# Substitutions in a minibinder against a carboxymuconolactone decarboxylase family protein

The target is a carboxymuconolactone decarboxylase family protein from an unclassified Paenibacillus.

Target sequence: METRFIMGKVFPKGYAAVGNLYKVATESSIEMTLQELMYIRASQINKCAFCIDGHTKKARAYGETEQRIYALSAWEDSNLFTEKEKAALALTESITLINKEQLPDSVYREVEKHFSQEEIAELIMAAIMINTFNRVAIATRLIP

Starting minibinder: NYLEVLLELYLKNPQMIYMLHIEELKDARDFFKEWIKKPGISEEDKKKAREGIKLAEKLIKERQ

Predicted structure:
């Protein structure tokens, strides 16, 4: 399997737009460790190997453990994640699988228990950002 | 234009380097090495670029 093309070389303006979305999302008030859990989980659901590779490496650089990464695909059935982290992960899954149930009120209310409205907006944009990047990577066949 | 976009994105948000394809990592490494030699670059930007070169080299090695 070969990479189709590198977006920055073919469409620099689109590359810059995605890069700026990435910057804005990652510079939010949300802890980087929590952001990386969201990014890995969405990438697993979308089956984006390139993004899983990049985000697991970045998570480790920010102090994440291998055990939490291994358990992430089963986060609901684990005590390795806090209730705050689980709320963000549920939000991430709903946004990634948007056509399944959209964003249910039960998921949104759980997020409200742990996050301010501004933080919720940041979580939503982080989830959208990773899905955008997953799609660019998959469509161009970026390989780890 | 591409290399300038890559540099701008990196300087604005250095942690984006983890999301670069190996071809982009090699481009960043080589371009940043030459770019830091130019006059008029702030010490802050030089430091970021040197850190980017080192991390790009590490990531390239890990993917080989």
């Amino acid at each position: 399997m070969e990479t189709r093309f590198i977006m920055g070389k073919v469409f620099p303006k689109g590359y810059a737009a995605v890069g700026n979305l990435y910057k804005v999302a990652t510079e939010s008030s949300i802890e980087m460790t929590l952001q990386e859990l969201m990014y890995i989980r969405a990438s697993q659901i979308n089956k984006c190997a390139f993004c899983i590779d990049g985000h697991t490496k970045k998570a480790r650089a920010y102090g994440e453990t291998e055990q939490r990464i291994y358990a992430l695909s089963a986060w609901e059935d684990s005590n390795l994640f806090t209730e705050k982290e689980k709320a963000a992960l549920a939000l991430t899954e709903s946004i990634t699988l948007i056509n399944k149930e959209q964003l249910p009120d039960s998921v949104y209310r759980e997020v409200e228990k742990h996050f301010s409205q501004e933080e919720i907006a940041e979580l939503i944009m982080a989830a959208i950002m990773i899905n955008t990047f997953n799609r660019v990577a998959i469509a161009t066949r970026l390989i780890p | 234009n591409y290399l300038e976009v890559l540099l701008e994105l990196y300087l604005k948000n250095p942690q984006m380097i983890y999301m670069l394809h190996i071809e982009e990592l090699k481009d960043a490494r080589d371009f940043f090495k030459e770019w830091i030699k130019k006059p008029g670059i702030s010490e802050e930007d030089k430091k970021k670029a040197r850190e980017g070169i080192k991390l790009a080299e590490k990531l390239i090695k890990e993917r080989q």

All structures and binding effects described here are computed predictions rather than measurements.

## M16V+R63W

Of the starting design and the M16V+R63W candidate, the better predicted binder is the starting design, by far. The binder's Met16 rests against target Tyr22, and its Arg63 forms a salt bridge with target Asp53. Valine shortens the first side chain and tryptophan removes the charge of the second. Either could hurt, but the candidate cannot be placed reliably on the target.

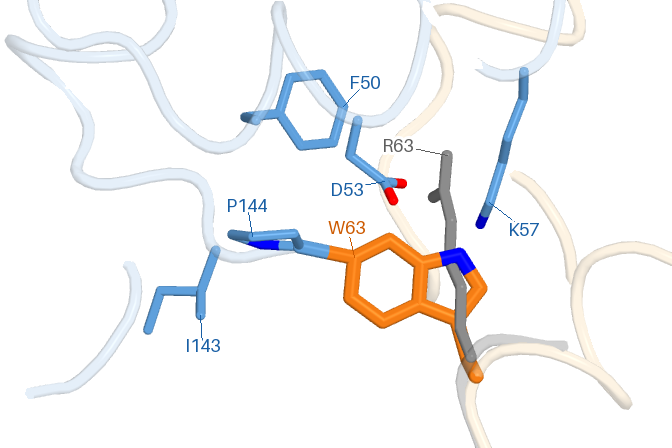
R63W near target Asp53, Lys57 and Pro144, with the old side chain gray, the new one orange and target residues blue. These views use one predicted model apiece and draw its polar contacts as dashes; the text counts only contacts that most of the models share.

## Y18E+E62G

Y18E+E62G yields a binder expected to grip the target far less firmly than the starting design. Binder Tyr18 lies against target Lys57, Lys58 and Ala61, while binder Glu62 pairs with that same Lys57. No dependable pose emerges, but the substitutions remove an aromatic surface and a salt bridge partner, and glycine may also loosen helix 4.

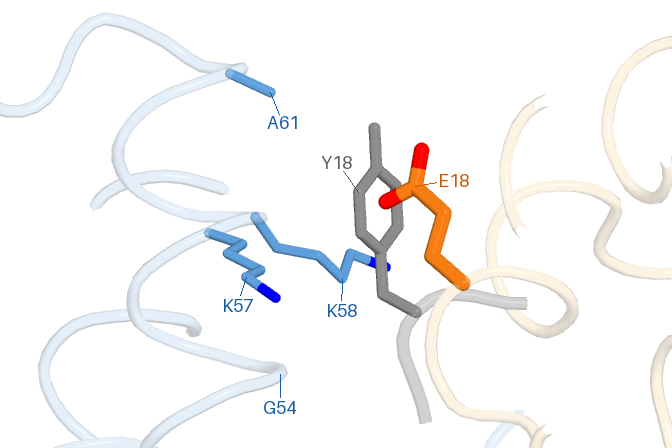
Y18E beside target Lys57, Lys58 and Ala61.

## M16D+R63D

Predicted binding under M16D+R63D is roughly preserved, and the starting design stays. Binder Asp16 hydrogen-bonds to target Tyr22 and pairs with target Lys58, and binder Glu8 gains a salt bridge to target Lys23. These gains may be offset by losing the bridge to target Asp53 and some of helix 1's packing against target Tyr15 and Gly19.

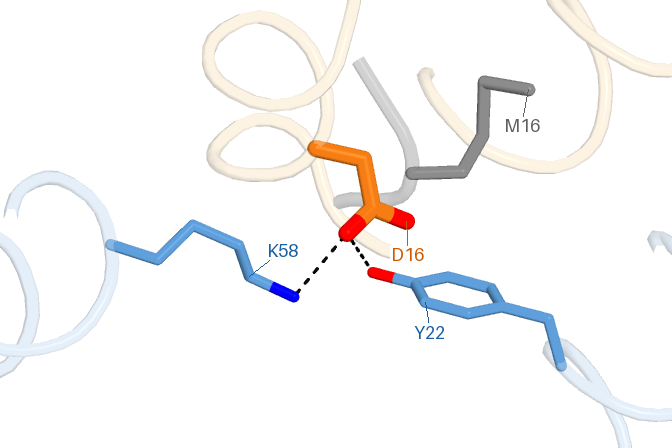
M16D with target Tyr22 and Lys58.

## K12Y+M16L+L20F

Checked in silico, K12Y+M16L+L20F looks like a downgrade. In the starting binder, Lys12 leans on target Lys23, Met16 meets target Tyr22, and Leu20 only grazes target Tyr15 and Phe50. The candidate's placement is uncertain, so contacts cannot explain the loss.

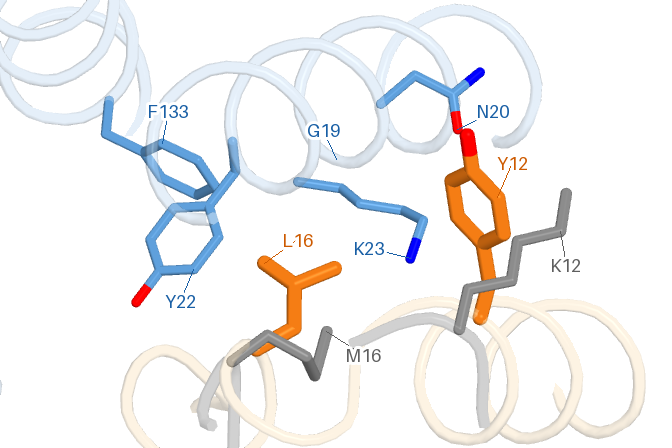
K12Y and M16L near target Tyr22, Lys23 and Phe133.

## L20E+E23D+E62Y

Between the starting design and L20E+E23D+E62Y, the prediction strongly favors the starting design. Its Glu23 and Glu62 form salt bridges with target Lys9 and Lys57, respectively. The substitutions shorten one acid, remove the other and put a charge near target Tyr15 and Phe50. Each is a plausible cost, though there is no trustworthy pose to check.

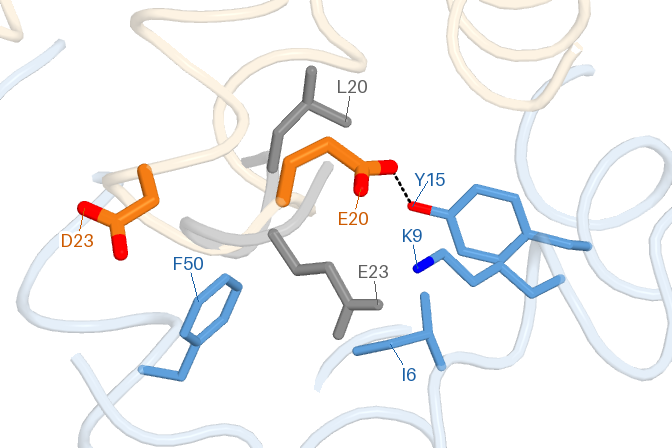
L20E and E23D near target Ile6, Lys9, Tyr15 and Phe50.

## V5I+Q15L+E24Y

V5I+Q15L+E24Y gives a binder predicted to hold on much more weakly than the starting design. Binder Val5 touches target Tyr15 and Ala16. Hydrogen bonds link binder Gln15 to target Tyr22, Thr26 and Lys58, and binder Glu24 to target Tyr15. The new arrangement is unresolved, but a leucine side chain cannot hydrogen-bond, which may be part of the cost.

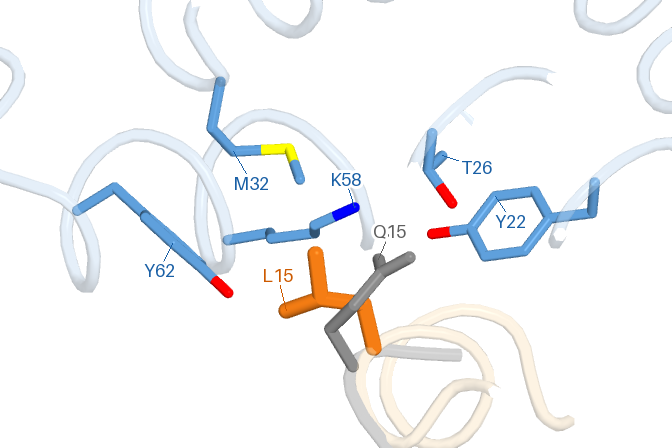
Q15L laid onto the earlier design's pose, near target Tyr22, Thr26 and Lys58.

## Q15D+L20M

Modelled binding under Q15D+L20M is improved, making this the best design so far. On binder helix 2, Asp15 gives up glutamine's contact with target Thr26 but forms a salt bridge with target Lys58, a hydrogen bond to target Tyr62 and a backbone hydrogen bond to target Tyr22. Binder Met20 only brushes target Phe50, so the new charge pair is the likelier cause, although the two substitutions are not tested apart.

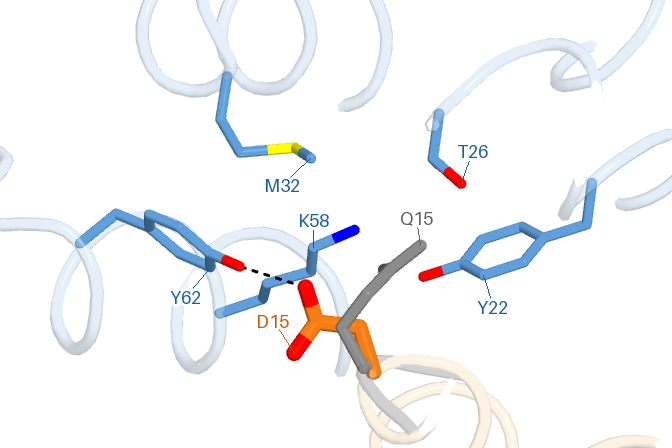
Q15D among target Tyr22, Thr26, Lys58 and Tyr62.

## N13H+M16L

Computationally, N13H+M16L looks like a step down from the best design so far. Binder His13 keeps asparagine's contacts with target Tyr22, Lys23 and Thr26. Binder Met16, however, reaches target Tyr15, Gly19, Tyr22 and Phe133 in the current design, and leucine retains only Tyr22. The shorter, branched side chain may fit this aromatic patch less well.

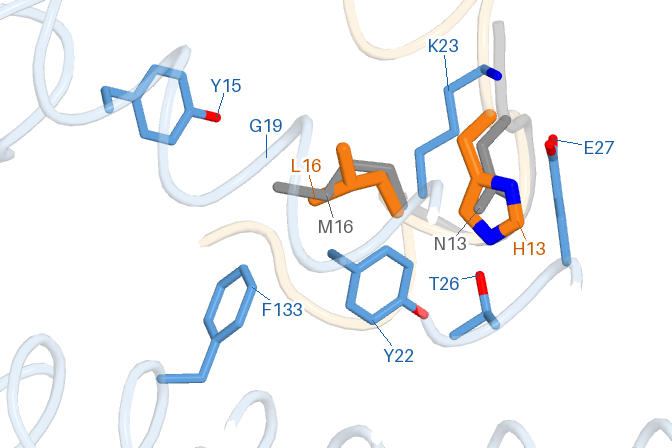
N13H and M16L with target Tyr15, Tyr22, Thr26 and Phe133.

## D15W+M19L+D27W

Of the best design so far and D15W+M19L+D27W, the former is predicted to bind far better. The tryptophans replace acids that pair with target Lys58 and Lys9, while leucine replaces the flexible binder Met19, nestled among target Tyr22, Cys51, His55 and Phe133. Without a reliable pose, lost charge pairing and poorer fit remain only possible explanations.

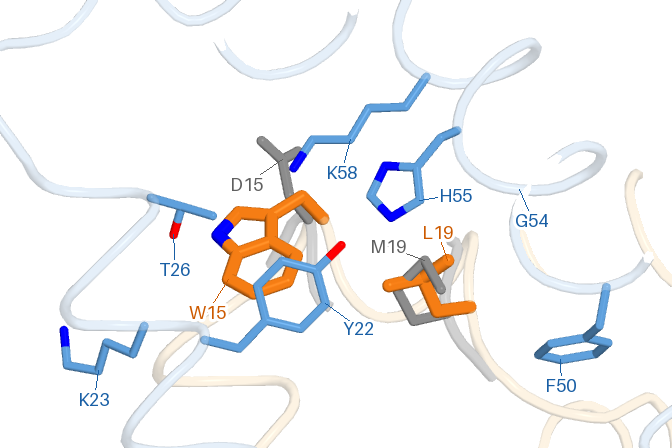
M19L and D15W near target Tyr22, His55 and Lys58.

## D15M+M16F+R63Y

D15M+M16F+R63Y yields a weaker predicted grip than the best design so far. Binder Met15 still touches target Lys58 and Tyr62, but without aspartate's polar bonds, and binder Phe16 reaches only target Tyr22. Binder Tyr63 trades the bridge to target Asp53 for contact with target Pro144, and binder Glu62 loses target Lys57. The new packing apparently fails to repay the lost salt bridges.

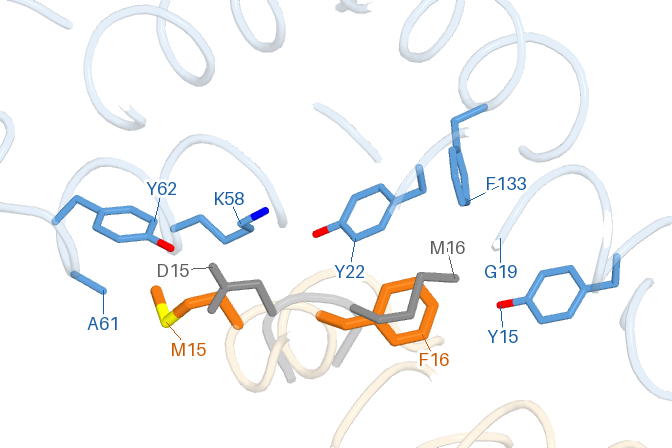
D15M and M16F with target Tyr22, Lys58, Ala61 and Tyr62.

## Y2T+H21W+E23W

Computed binding under Y2T+H21W+E23W is severely impaired. Beforehand, binder Tyr2 sits on target Gly8 and Lys9, binder His21 on target Ile6, Phe50 and Leu142, and binder Glu23 pairs with target Lys9. The candidate docks differently, with both tryptophans on target Gly19 and Tyr22 and its Thr2 on target Tyr62. These contacts belong to a rearranged interface, so they do not simply add to the old ones.

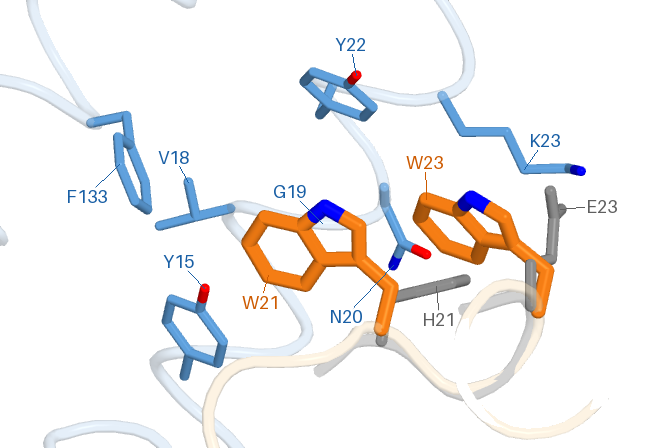
H21W and E23W near target Tyr15, Gly19 and Tyr22, with the old binder laid onto the new pose.

## D15V+E23K

Checked in silico, D15V+E23K looks like a major downgrade. Valine cannot reproduce binder Asp15's polar bonds to target Lys58 and Tyr62, and lysine reverses the charge facing target Lys9. Lost attraction and added repulsion are reasonable suspects, though no convincing complex is obtained.

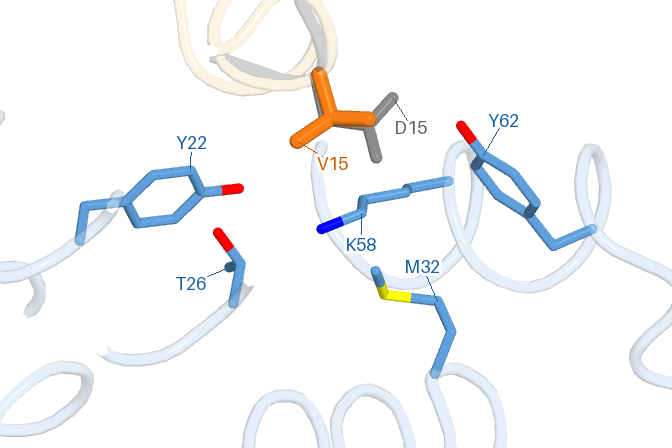
D15V near target Tyr22, Lys58 and Tyr62.

## Y18W+R63K

Of the best design so far and Y18W+R63K, the better predicted binder is the candidate, and both substitutions are carried forward. Binder Trp18 keeps tyrosine's packing against target Lys57 and Lys58 and extends to target Ala61. Binder Lys63 behaves like arginine, pairing with target Asp53 while close to the like-charged target Lys57. The broader ring may supply the gain, even as hydrogen bonds to target Thr26 and Tyr22 drop out, but its effect is not isolated.

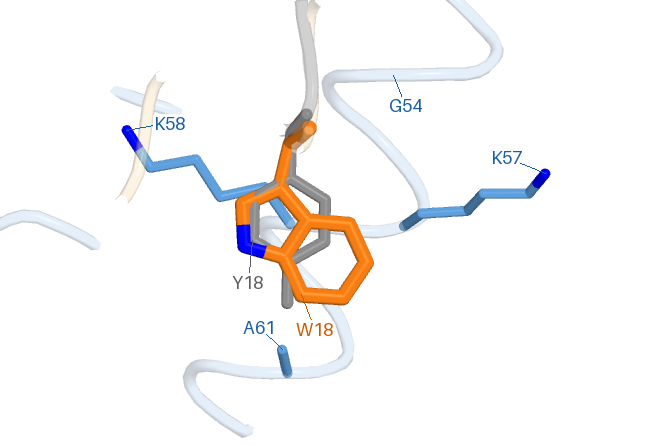
Y18W beside target Lys57, Lys58 and Ala61.

## M16F+K38E

M16F+K38E yields a binder expected to grip about as firmly as the best design so far, and it is not adopted. Binder Phe16 touches target Tyr15 and Tyr22, just as methionine does in this background. Binder position 38 lies in a loop and makes no lasting target contact with either charge.

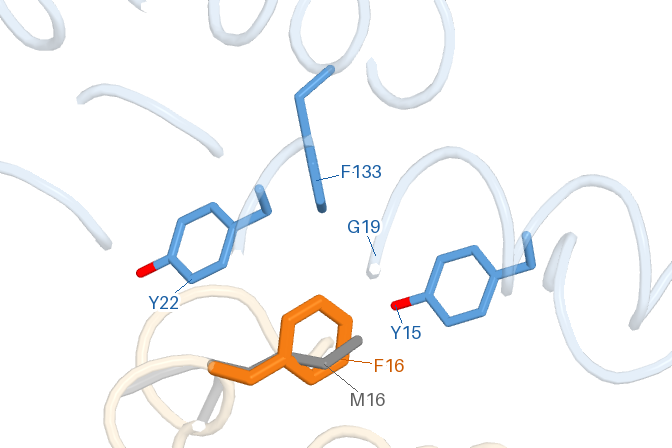
M16F near target Tyr15, Gly19, Tyr22 and Phe133.

## K12Y+E23D

Predicted binding under K12Y+E23D is greatly impaired. Binder Tyr12 replaces packing against target Lys23 with a backbone hydrogen bond, and helix 1 loses some contact with target Tyr15. Binder Asp23 loses glutamate's packing against target Ile6 and its salt bridge to target Lys9. The charge is unchanged, so being one carbon shorter may leave the acid out of reach.

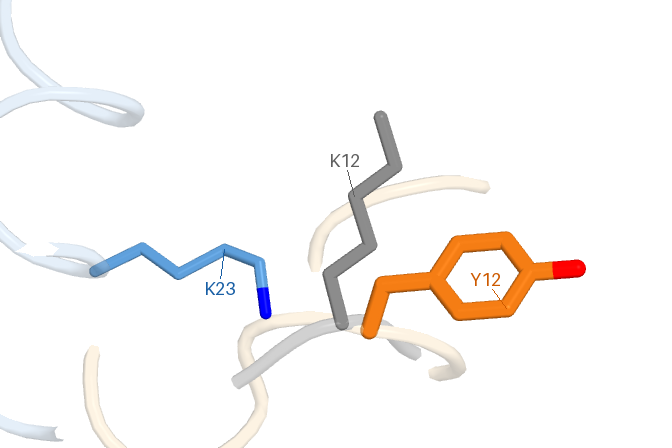
K12Y beside target Lys23.

## E8N+M16W+L55M

In the computed comparison, E8N+M16W+L55M looks like an upgrade, and it becomes the best design so far. Where binder Met16 touches target Tyr15 and Tyr22, tryptophan also covers target Gly19 and Phe133 and hydrogen-bonds to target Tyr15. The hydrogen bonds to target Thr26 and Tyr22 return as well. Binder positions 8 and 55 make no stable target contact before or after, so the indole ring is the likeliest contributor, although indirect effects remain possible.

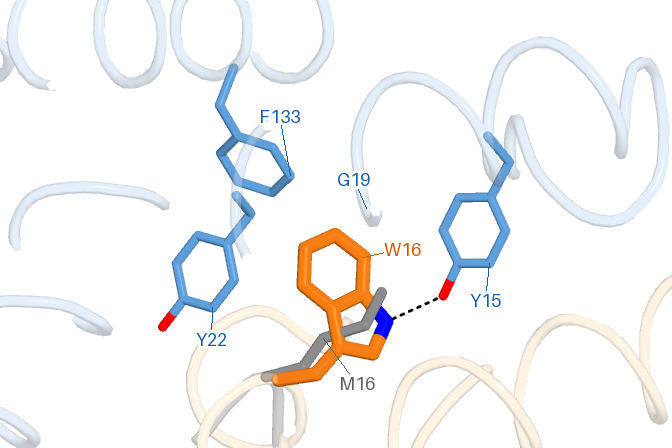
M16W among target Tyr15, Gly19, Tyr22 and Phe133.

## N13L+D15F+W16F

Between the best design so far and N13L+D15F+W16F, the prediction favors the former by a wide margin. Binder Leu13 loses the hydrogen bond to target Thr26, and binder Phe15 merely rests against target Lys58. Binder Phe16 gives up target Gly19, Phe133 and the hydrogen bond to target Tyr15. Stripping polar groups from three nearby positions probably contributes to the loss.

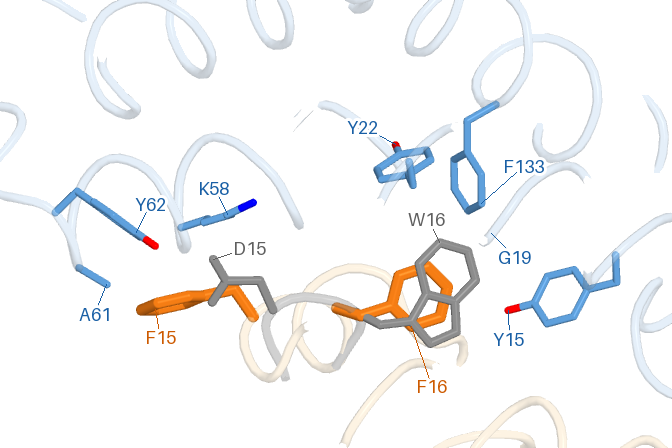
D15F and W16F with target Tyr15, Tyr22, Lys58 and Phe133.

## D15V+W18Y

D15V+W18Y gives a binder predicted to hold the target far less firmly than the best design so far. Binder Val15 touches target Tyr22, Lys58 and Tyr62 but makes none of aspartate's polar bonds, while binder Tyr18 no longer reaches target Ala61. Packing alone seems a poor replacement for the acid, though the smaller ring may share the blame.

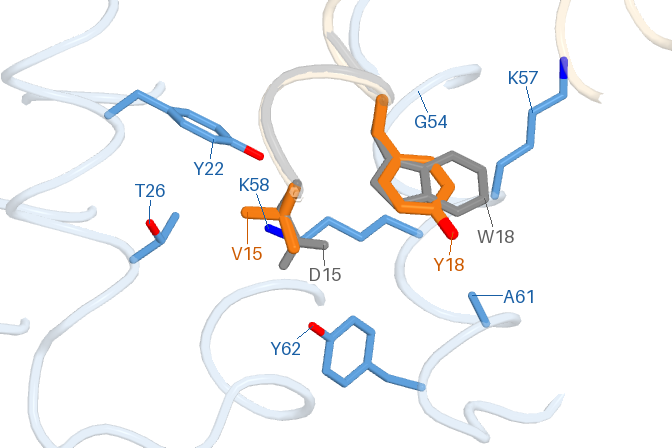
D15V and W18Y near target Lys57, Lys58, Ala61 and Tyr62.

## The resulting design and what the target wants

The best design overall carries E8N+Q15D+M16W+Y18W+L20M+L55M+R63K. It is predicted to bind far better than the starting design, with a confidently modelled interface.

Final sequence: NYLEVLLNLYLKNPDWIWMMHIEELKDARDFFKEWIKKPGISEEDKKKAREGIKMAEKLIKEKQ

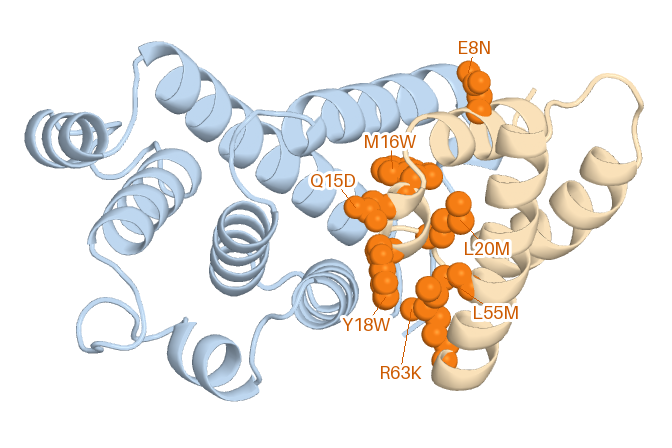
The whole final complex, with the target pale blue, the binder pale orange and side chains that differ from the start as orange spheres.

The predictions favor a binder whose helix 2 combines one well-placed acid with large aromatic side chains. Aspartate at position 15 engages target Lys58 and Tyr62, and tryptophan at 18 covers target Lys57, Lys58 and Ala61. Tryptophan at 16 suits the aromatic patch of target Tyr15, Tyr22 and Phe133, with binder Met19 packed alongside. Size is not the whole story at 16, since candidates bearing aspartate or phenylalanine there can match those with methionine.

Around this core, the favored design keeps helix 1's Val5, Leu6 and Leu9 against target Tyr15, its Asn13 bonded to target Thr26, and its His21 against target Ile6, Phe50 and Leu142. Binder Glu23 and Asp27 pair with target Lys9, and binder Lys63 with target Asp53.

The predictions argue against hydrophobic residues at binder position 15, valine or leucine at 16, and shortening or removing the acid at 23. Every candidate with such a change fares worse, although each carries other substitutions too, so these preferences are inferred from recurring patterns.